Mutating a minibinder against a bacterial LytTR family transcriptional regulator

The target was a bacterial LytTR family transcriptional regulator: MHSQYCTSGKIPGKVFIKDGERCWIVNPDEIFLLESERNYSRVYFQNNKPLVYKSLIAVEGRIDPSKFVRVNRRQIINLDFIKSTRMSPDSSMILILQNGATVEVSRRNVQRLKSVLSF

The starting minibinder was: MSLEEVRRKFVWFLNRILAKADGLTPKPFTEDDKEFIERMERFARAFLRENPEAREDSLVKYFLKDIEEGKRAFEKWKAEQ

Predicted complex (target, then binder):
């Protein structure tokens, strides 16, 4: 009838995330990785990784497209949360994120990403 | 106009235009993407008029290079419609 808890709504500059009975109101700038998992998107921030029933395209529409980079069909990263990088033997670049996860950047995008990150 | 603003626009350009060209997104090109590419080019040229030394800056060089790549990708898409 009336839901006063965990109710999704539009709060300016925030993303409401519900996963089962858990709810968060998240500043999108705190998200460091968005990852497609079948019909869901996994959203990484702080020590949390809730799974939301939205496509990666839909979640992409809620973030700043100048601070996040889509690196492949499954993954979007926050440029501010790259902890380190290394080059792999095939000249691709491996990004190491805040939680230790790795993301591969293809050779064609290495120089673009380096220029954006001011390596 | 600043290099930080250039960086932000380049990242936006990567996500909107080059992601489509490289198959990183299922979103298709649209006619509105032509105007977006032209707007980014106008921004980049204005920045260089104010900062001529920046044409050797790697961020600016790759942004200009990728604007041209985006134009080619858009025209290829348009020819296939």
């Amino acid at each position: 009838m009336h839901s006063q808890y965990c109710t999704s709504g539009k709060i300016p500059g925030k993303v409401f995330i519900k996963d089962g009975e858990r709810c968060w109101i998240v500043n999108p700038d705190e998200i460091f990785l968005l990852e497609s998992e079948r019909n869901y998107s996994r959203v990484y921030f702080q020590n949390n990784k809730p799974l939301v029933y939205k496509s990666l395209i839909a979640v992409e529409g809620r973030i700043d497209p100048s601070k996040f980079v889509r690196v492949n069909r499954r993954q979007i990263i926050n440029l501010d949360f790259i902890k380190s990088t290394r080059m792999s033997p095939d000249s691709s670049m491996i990004l190491i994120l805040q939680n230790g996860a790795t993301v591969e950047v293809s050779r064609r995008n290495v120089q673009r990403l380096k220029s954006v990150l001011s390596f | 106009m600043s290099l930080e603003e250039v960086r932000r626009k380049f990242v936006w350009f990567l996500n909107r235009i080059l992601a489509k060209a490289d198959g990183l997104t299922p979103k298709p090109f649209t006619e509105d993407d032509k105007e977006f590419i032209e707007r980014m080019e106008r921004f980049a040229r204005a920045f260089l008029r104010e900062n001529p030394e920046a044409r050797e800056d790697s961020l600016v060089k790759y942004f200009l290079k990728d604007i041209e790549e985006g134009k080619r990708a858009f025209e290829k898409w348009k020819a296939e419609q």

Every structure and effect on binding below was computed rather than measured, so each is at best a reasonable guess.

1. The first design carried L24A, in a binder loop where Leu24 lay against the target's Arg70 and Asn72 and made a backbone hydrogen bond to Arg70. Predicted affinity decreased sharply from that of the starting design, which remained the running best. The variant could not be placed reliably on the target. Alanine can make the same backbone bond, so the loss probably came from the side chain, which may have steadied the loop.

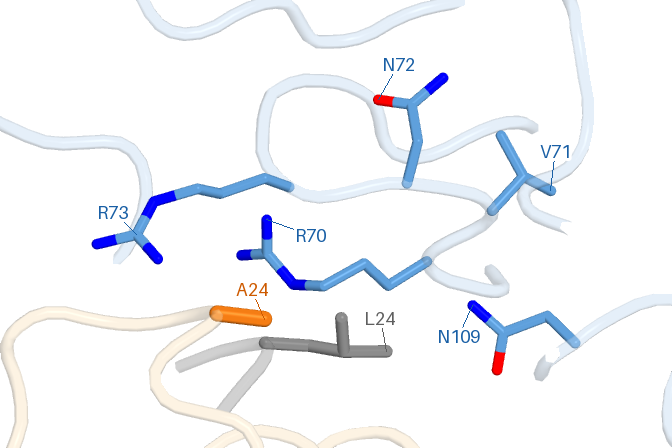
L24A near the target's Arg70, Asn72 and Arg73, with the old side chain gray, the new one orange and target residues blue. These views use one predicted model apiece and draw its polar contacts as dashes; the text counts only contacts that most of the models share.

2. L14R changed a leucine on the binder's first helix that rested against the target's Arg112. The result was a large decrease in predicted affinity, with no dependable bound structure. Leucine can lie along the hydrocarbon stem of an arginine, whereas a second arginine probably brought two positive charges too close together.

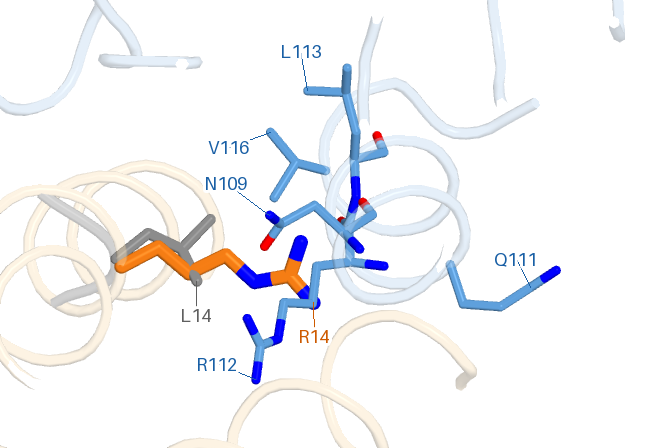
L14R overlaid on the earlier design's pose, near the target's Arg112, Leu113 and Val116.

3. Back in the loop, T25V replaced a threonine that touched the target's Arg70. Predicted affinity decreased steeply. Val25 kept that contact and also reached the target's Ile57, so the contacts do not explain the loss. The two side chains have nearly the same shape, which suggests that the threonine hydroxyl mattered.

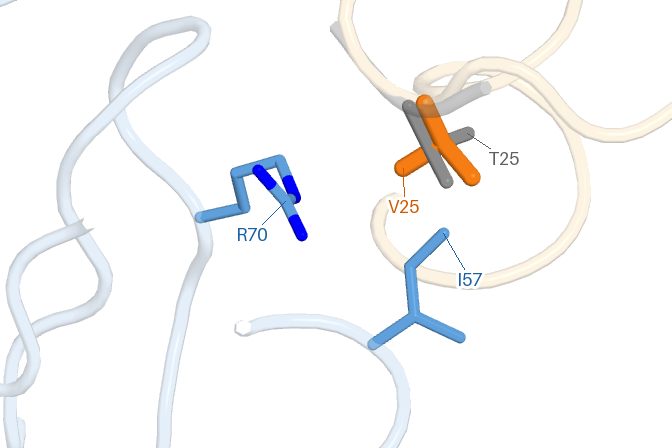
T25V beside the target's Ile57 and Arg70.

4. K27Q removed the charge from a loop lysine that leaned on the target's Ile57. This design showed a large decrease in predicted affinity, although Gln27 still met Ile57. The lysine may have offered a loose attraction to the target's nearby Glu60, but the running best had no salt bridge between them.

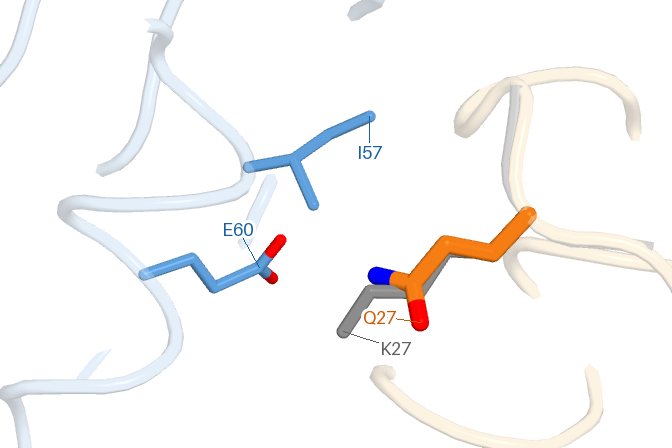
K27Q with the target's Ile57 and Glu60.

5. F10W enlarged a ring on the first helix that contacted the target's Arg112 and Val116. Predicted affinity decreased greatly, and no convincing complex emerged. Tryptophan's fused rings were probably too broad for the space that phenylalanine occupied.

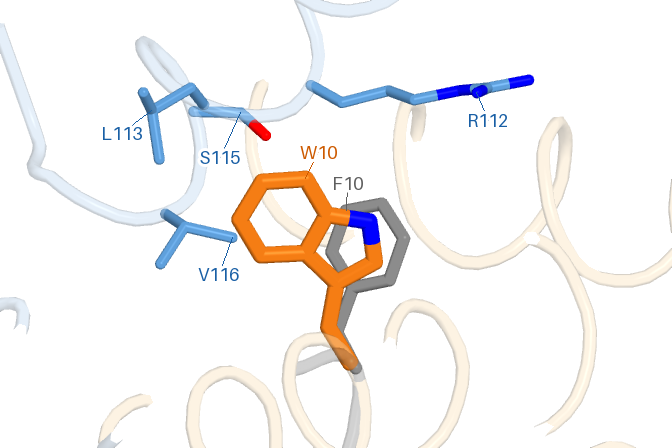
F10W superimposed on the earlier design's pose, near the target's Arg112, Ser115 and Val116.

6. One residue along, V11N altered a valine nestled among the target's Ser66, Leu79 and Val116. A steep decrease in predicted affinity followed, leaving the binder's placement uncertain. This patch is largely nonpolar, and an amide buried there would likely give up hydrogen bonds to water without finding good replacements.

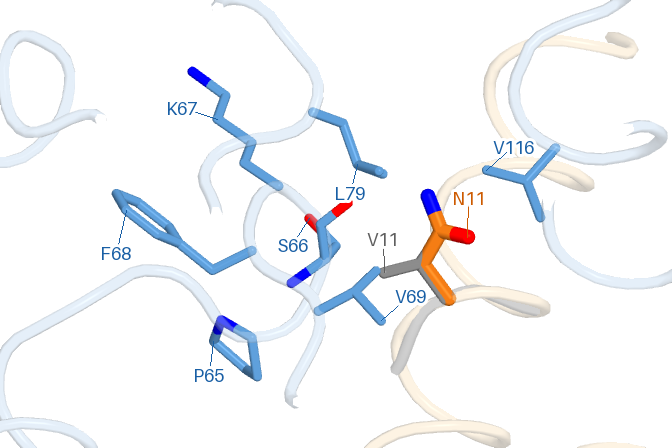
V11N laid onto the earlier design's pose, among the target's Ser66, Leu79 and Val116.

7. T25E put an acid in place of the loop threonine that lay against the target's Arg70. Predicted affinity decreased by a wide margin. Glu25 did form a salt bridge with Arg70, but the binder's Pro26 lost contact with the target's Ile57. The longer side chain may have shifted the loop, at a cost that the new ion pair could not repay.

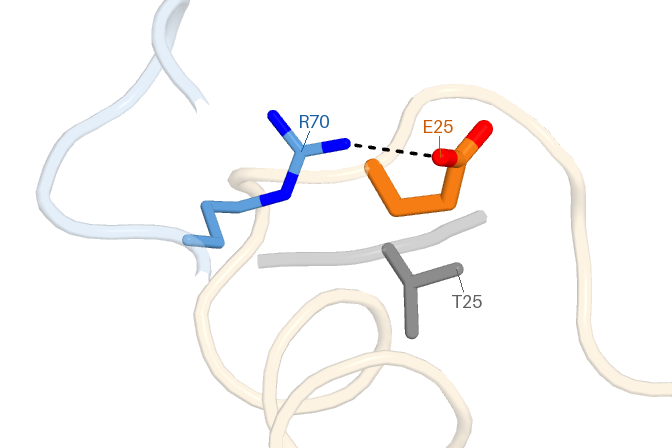
T25E next to the target's Arg70.

8. L18H replaced another first-helix leucine that touched the target's Arg112. The decrease in predicted affinity was large, and the modelled complex was too uncertain to interpret. A flat, polar imidazole was presumably a poor substitute for an aliphatic side chain beside this arginine.

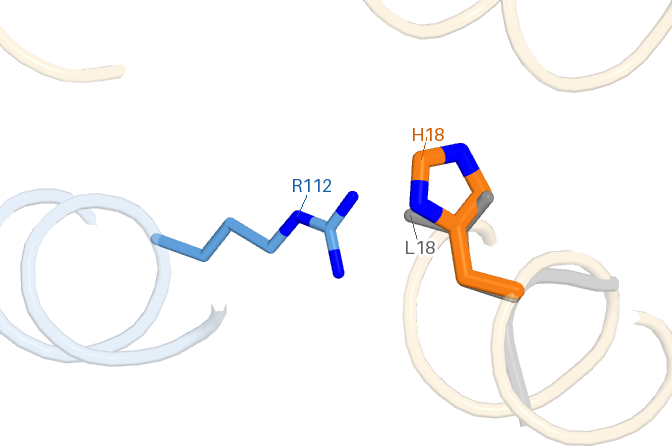
L18H overlaid on the earlier design's pose, beside the target's Arg112.

9. On the binder's fourth helix, L59N changed a leucine that rested on the target's Val116. Predicted affinity decreased sharply. Asn59 traded that contact for a hydrogen bond to the backbone of the target's Ser115, and the binder's Leu24 came away from the target's Asn72. Nonpolar cover over Val116 seems to have been worth more than the added bond.

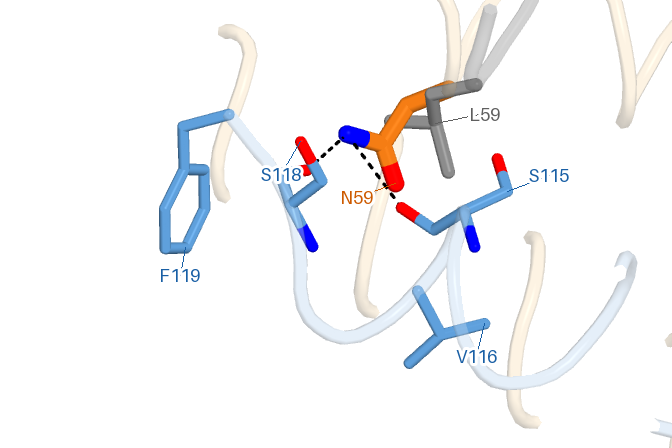
L59N near the target's Ser115, Val116 and Phe119.

10. L18Y put tyrosine where the binder's Leu18 met the target's Arg112. Predicted affinity decreased. Tyr18 kept the contact and hydrogen-bonded to the target's Asn109 and Arg112. However, the binder's Asp22 lost its salt bridge to Arg112, and its Tyr62 lost touch with the target's Ser115. The bulky ring probably gained its own interactions by disturbing existing ones.

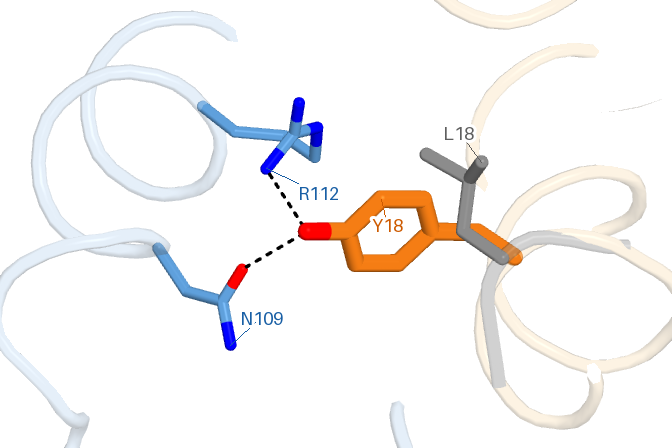
L18Y with the target's Asn109 and Arg112.

11. S58L enlarged a fourth-helix serine that only grazed the target's Ser115. The mutation decreased predicted affinity. Leu58 made no better contact, while the binder's Arg8 lost its salt bridge to the target's Asp64 and its hydrogen bond to the target's Ser66. The extra nonpolar surface apparently found nothing to settle against, and the binder may have shifted a little.

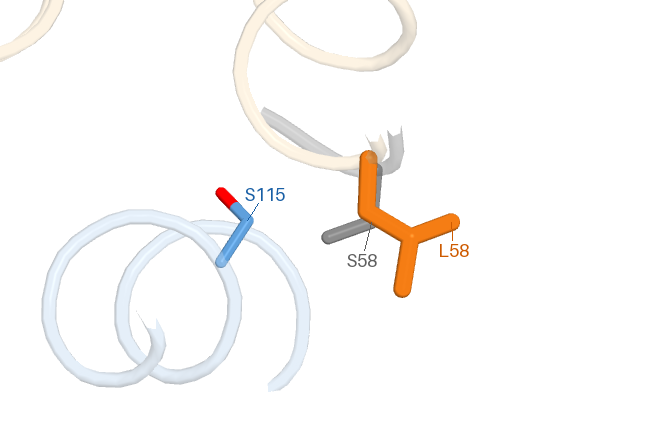
S58L beside the target's Ser115.

12. L59F swapped the binder leucine covering the target's Val116 for an aromatic residue. Predicted affinity decreased heavily, and no reliable binding arrangement was found. Together with L59N, this suggested that the position needed leucine's size and shape as well as its nonpolar character.

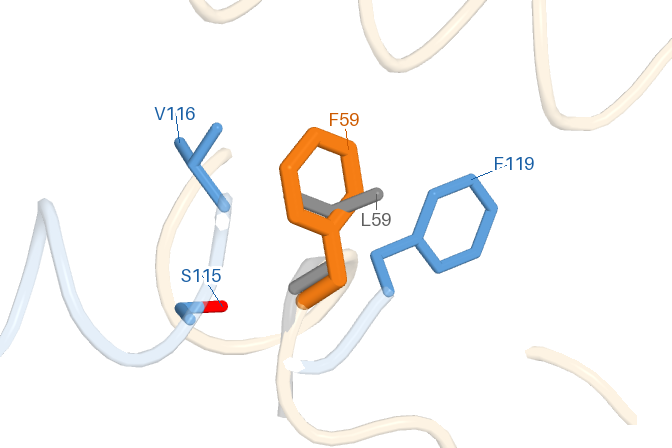
L59F near the target's Ser115, Val116 and Phe119.

13. L18I exchanged the binder's Leu18, which lay against the target's Arg112, for its isomer. Predicted affinity increased, and this design became the running best, so all later designs carried Ile18. The new side chain hardly reached Arg112, so added contact does not explain the gain. Given the histidine and tyrosine results, a compact aliphatic residue may have left the arginine better placed among its other partners.

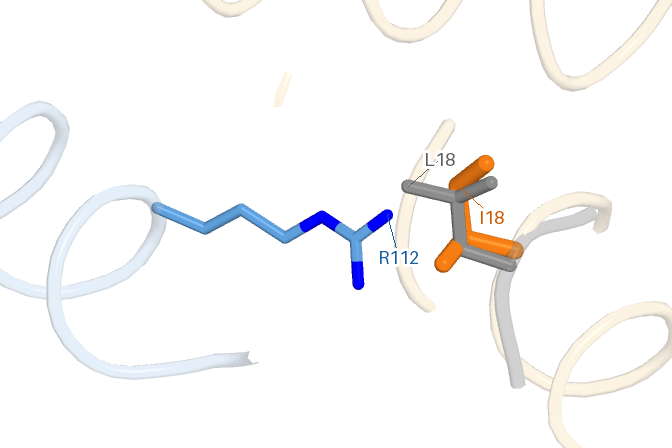
L18I next to the target's Arg112.

14. F10W was tried on the new running best, in which the binder's Phe10 rested on the target's Val116 alone. Predicted affinity decreased greatly, again without a trustworthy complex. The same result with either leucine or isoleucine at position 18 supported the idea that tryptophan itself fitted poorly.

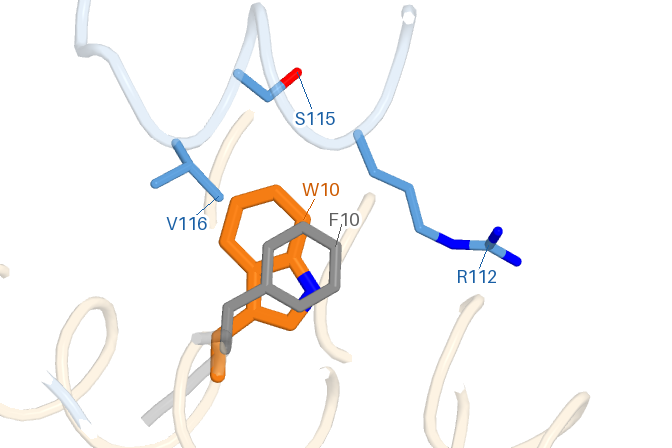
F10W with the target's Arg112, Ser115 and Val116.

15. N15D changed a first-helix asparagine that hydrogen-bonded to the target's backbone at Pro65, Phe68 and Arg70. There was a large decrease in predicted affinity, and the binder no longer settled into a clear position. Aspartate has almost the same shape but lacks the amide's hydrogen bond donor, so it probably faced backbone carbonyls with a negative charge and nothing to donate.

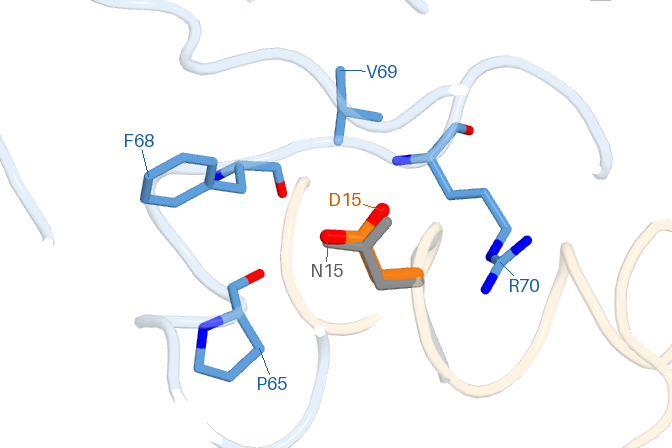
N15D superimposed on the earlier design's pose, near the target's Pro65, Phe68 and Arg70.

16. F10Y added a hydroxyl to the binder ring that sat against the target's Val116. This increased predicted affinity, making F10Y/L18I the running best and the basis of later designs. Tyr10 kept the Val116 contact and showed no new hydrogen bond to the target, leaving the cause unclear. Unlike tryptophan, tyrosine preserves the ring's width, and its polar tip may have suited a partly exposed spot.

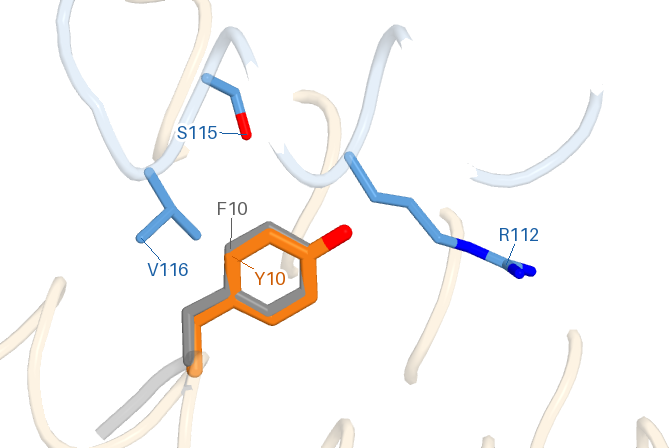
F10Y with the target's Arg112, Ser115 and Val116.

17. L14I moved the branch point of the binder's Leu14, which lay along the target's Arg112. Predicted affinity decreased. Ile14 still touched the arginine, but the binder's Asp66 no longer packed against it. Branching closer to the backbone may have altered how Arg112 was held. A swap that helped at position 18 thus did not transfer one helical turn away.

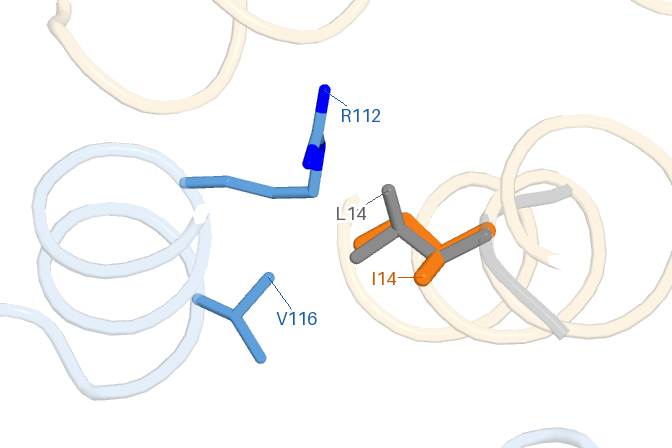
L14I near the target's Arg112 and Val116.

18. K27D reversed the charge of the loop lysine beside the target's Ile57. The outcome was a decrease in predicted affinity, even though Asp27 kept that contact and the binder's Leu24 regained packing against the target's Arg70. Both replacements of Lys27 therefore did harm. The acid cost less than glutamine had, albeit in a different background, so charge was probably only part of the reason.

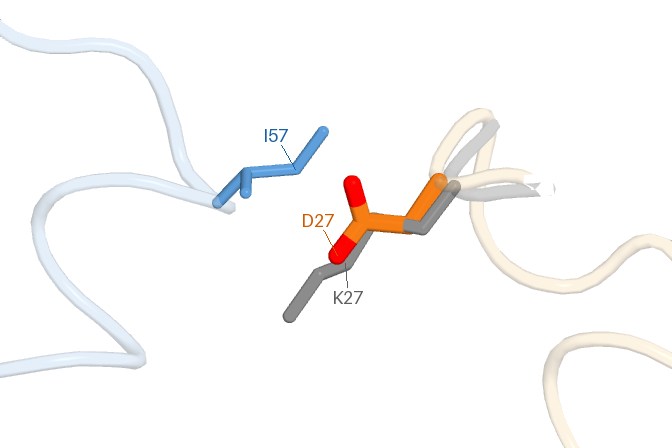
K27D beside the target's Ile57.

19. T25E was applied to the running best, whose Thr25 still touched the target's Arg70. Predicted affinity decreased sharply. Glu25 formed a salt bridge with Arg70, the binder's Lys27 formed another with the target's Glu60, and its Leu24 gained packing against Arg70. Yet Leu24 lost its backbone hydrogen bond to Arg70, the binder's Pro26 left the target's Ile57, and its Arg7 lost a hydrogen bond to the target's Val116 backbone. As in design 7, glutamate seems to have pulled the loop out of position.

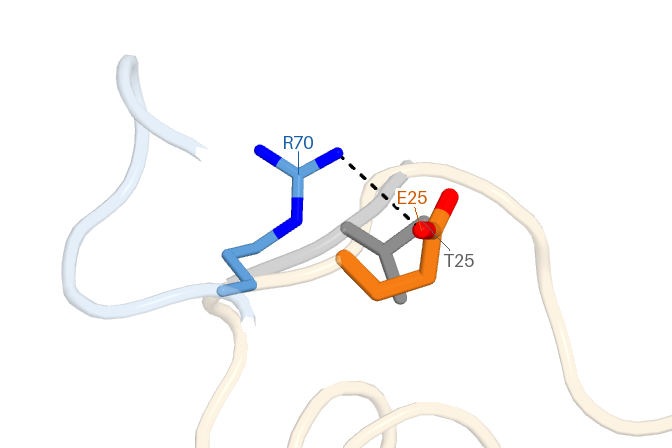
T25E with the target's Arg70.

The best design overall was number 16, F10Y/L18I, with a confidently modelled interface and a large increase in predicted affinity over the start: MSLEEVRRKYVWFLNRIIAKADGLTPKPFTEDDKEFIERMERFARAFLRENPEAREDSLVKYFLKDIEEGKRAFEKWKAEQ

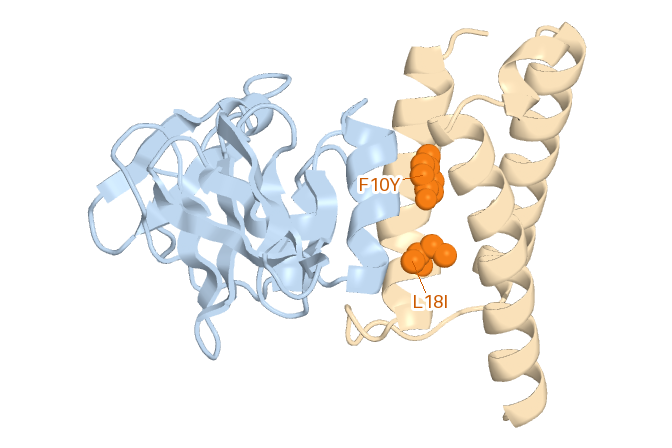
The whole final complex, with the target pale blue, the binder pale orange and the F10Y/L18I side chains as orange spheres.

For this target, the predictions favor closely fitted, mostly nonpolar side chains around its Val116: valine at binder position 11, leucine at 59 and a single aromatic ring at 10, preferably tyrosine. Around the target's Arg112, they favor leucine at 14 and isoleucine at 18, with the binder's Asp22 and Asp66 supplying salt bridges, though neither acid was varied. They also favor asparagine at 15 to bond with the target's backbone, and a binder loop that keeps Leu24, Thr25 and Lys27 along the target's Arg70 and Ile57.

The predictions argue against asparagine at 11 or 59, tryptophan at 10, rings at 18 or 59, arginine or isoleucine at 14, leucine at 58, and acids at 15, 25 or 27. In these models, a new hydrogen bond or salt bridge did not pay when it came at the expense of contacts already in place.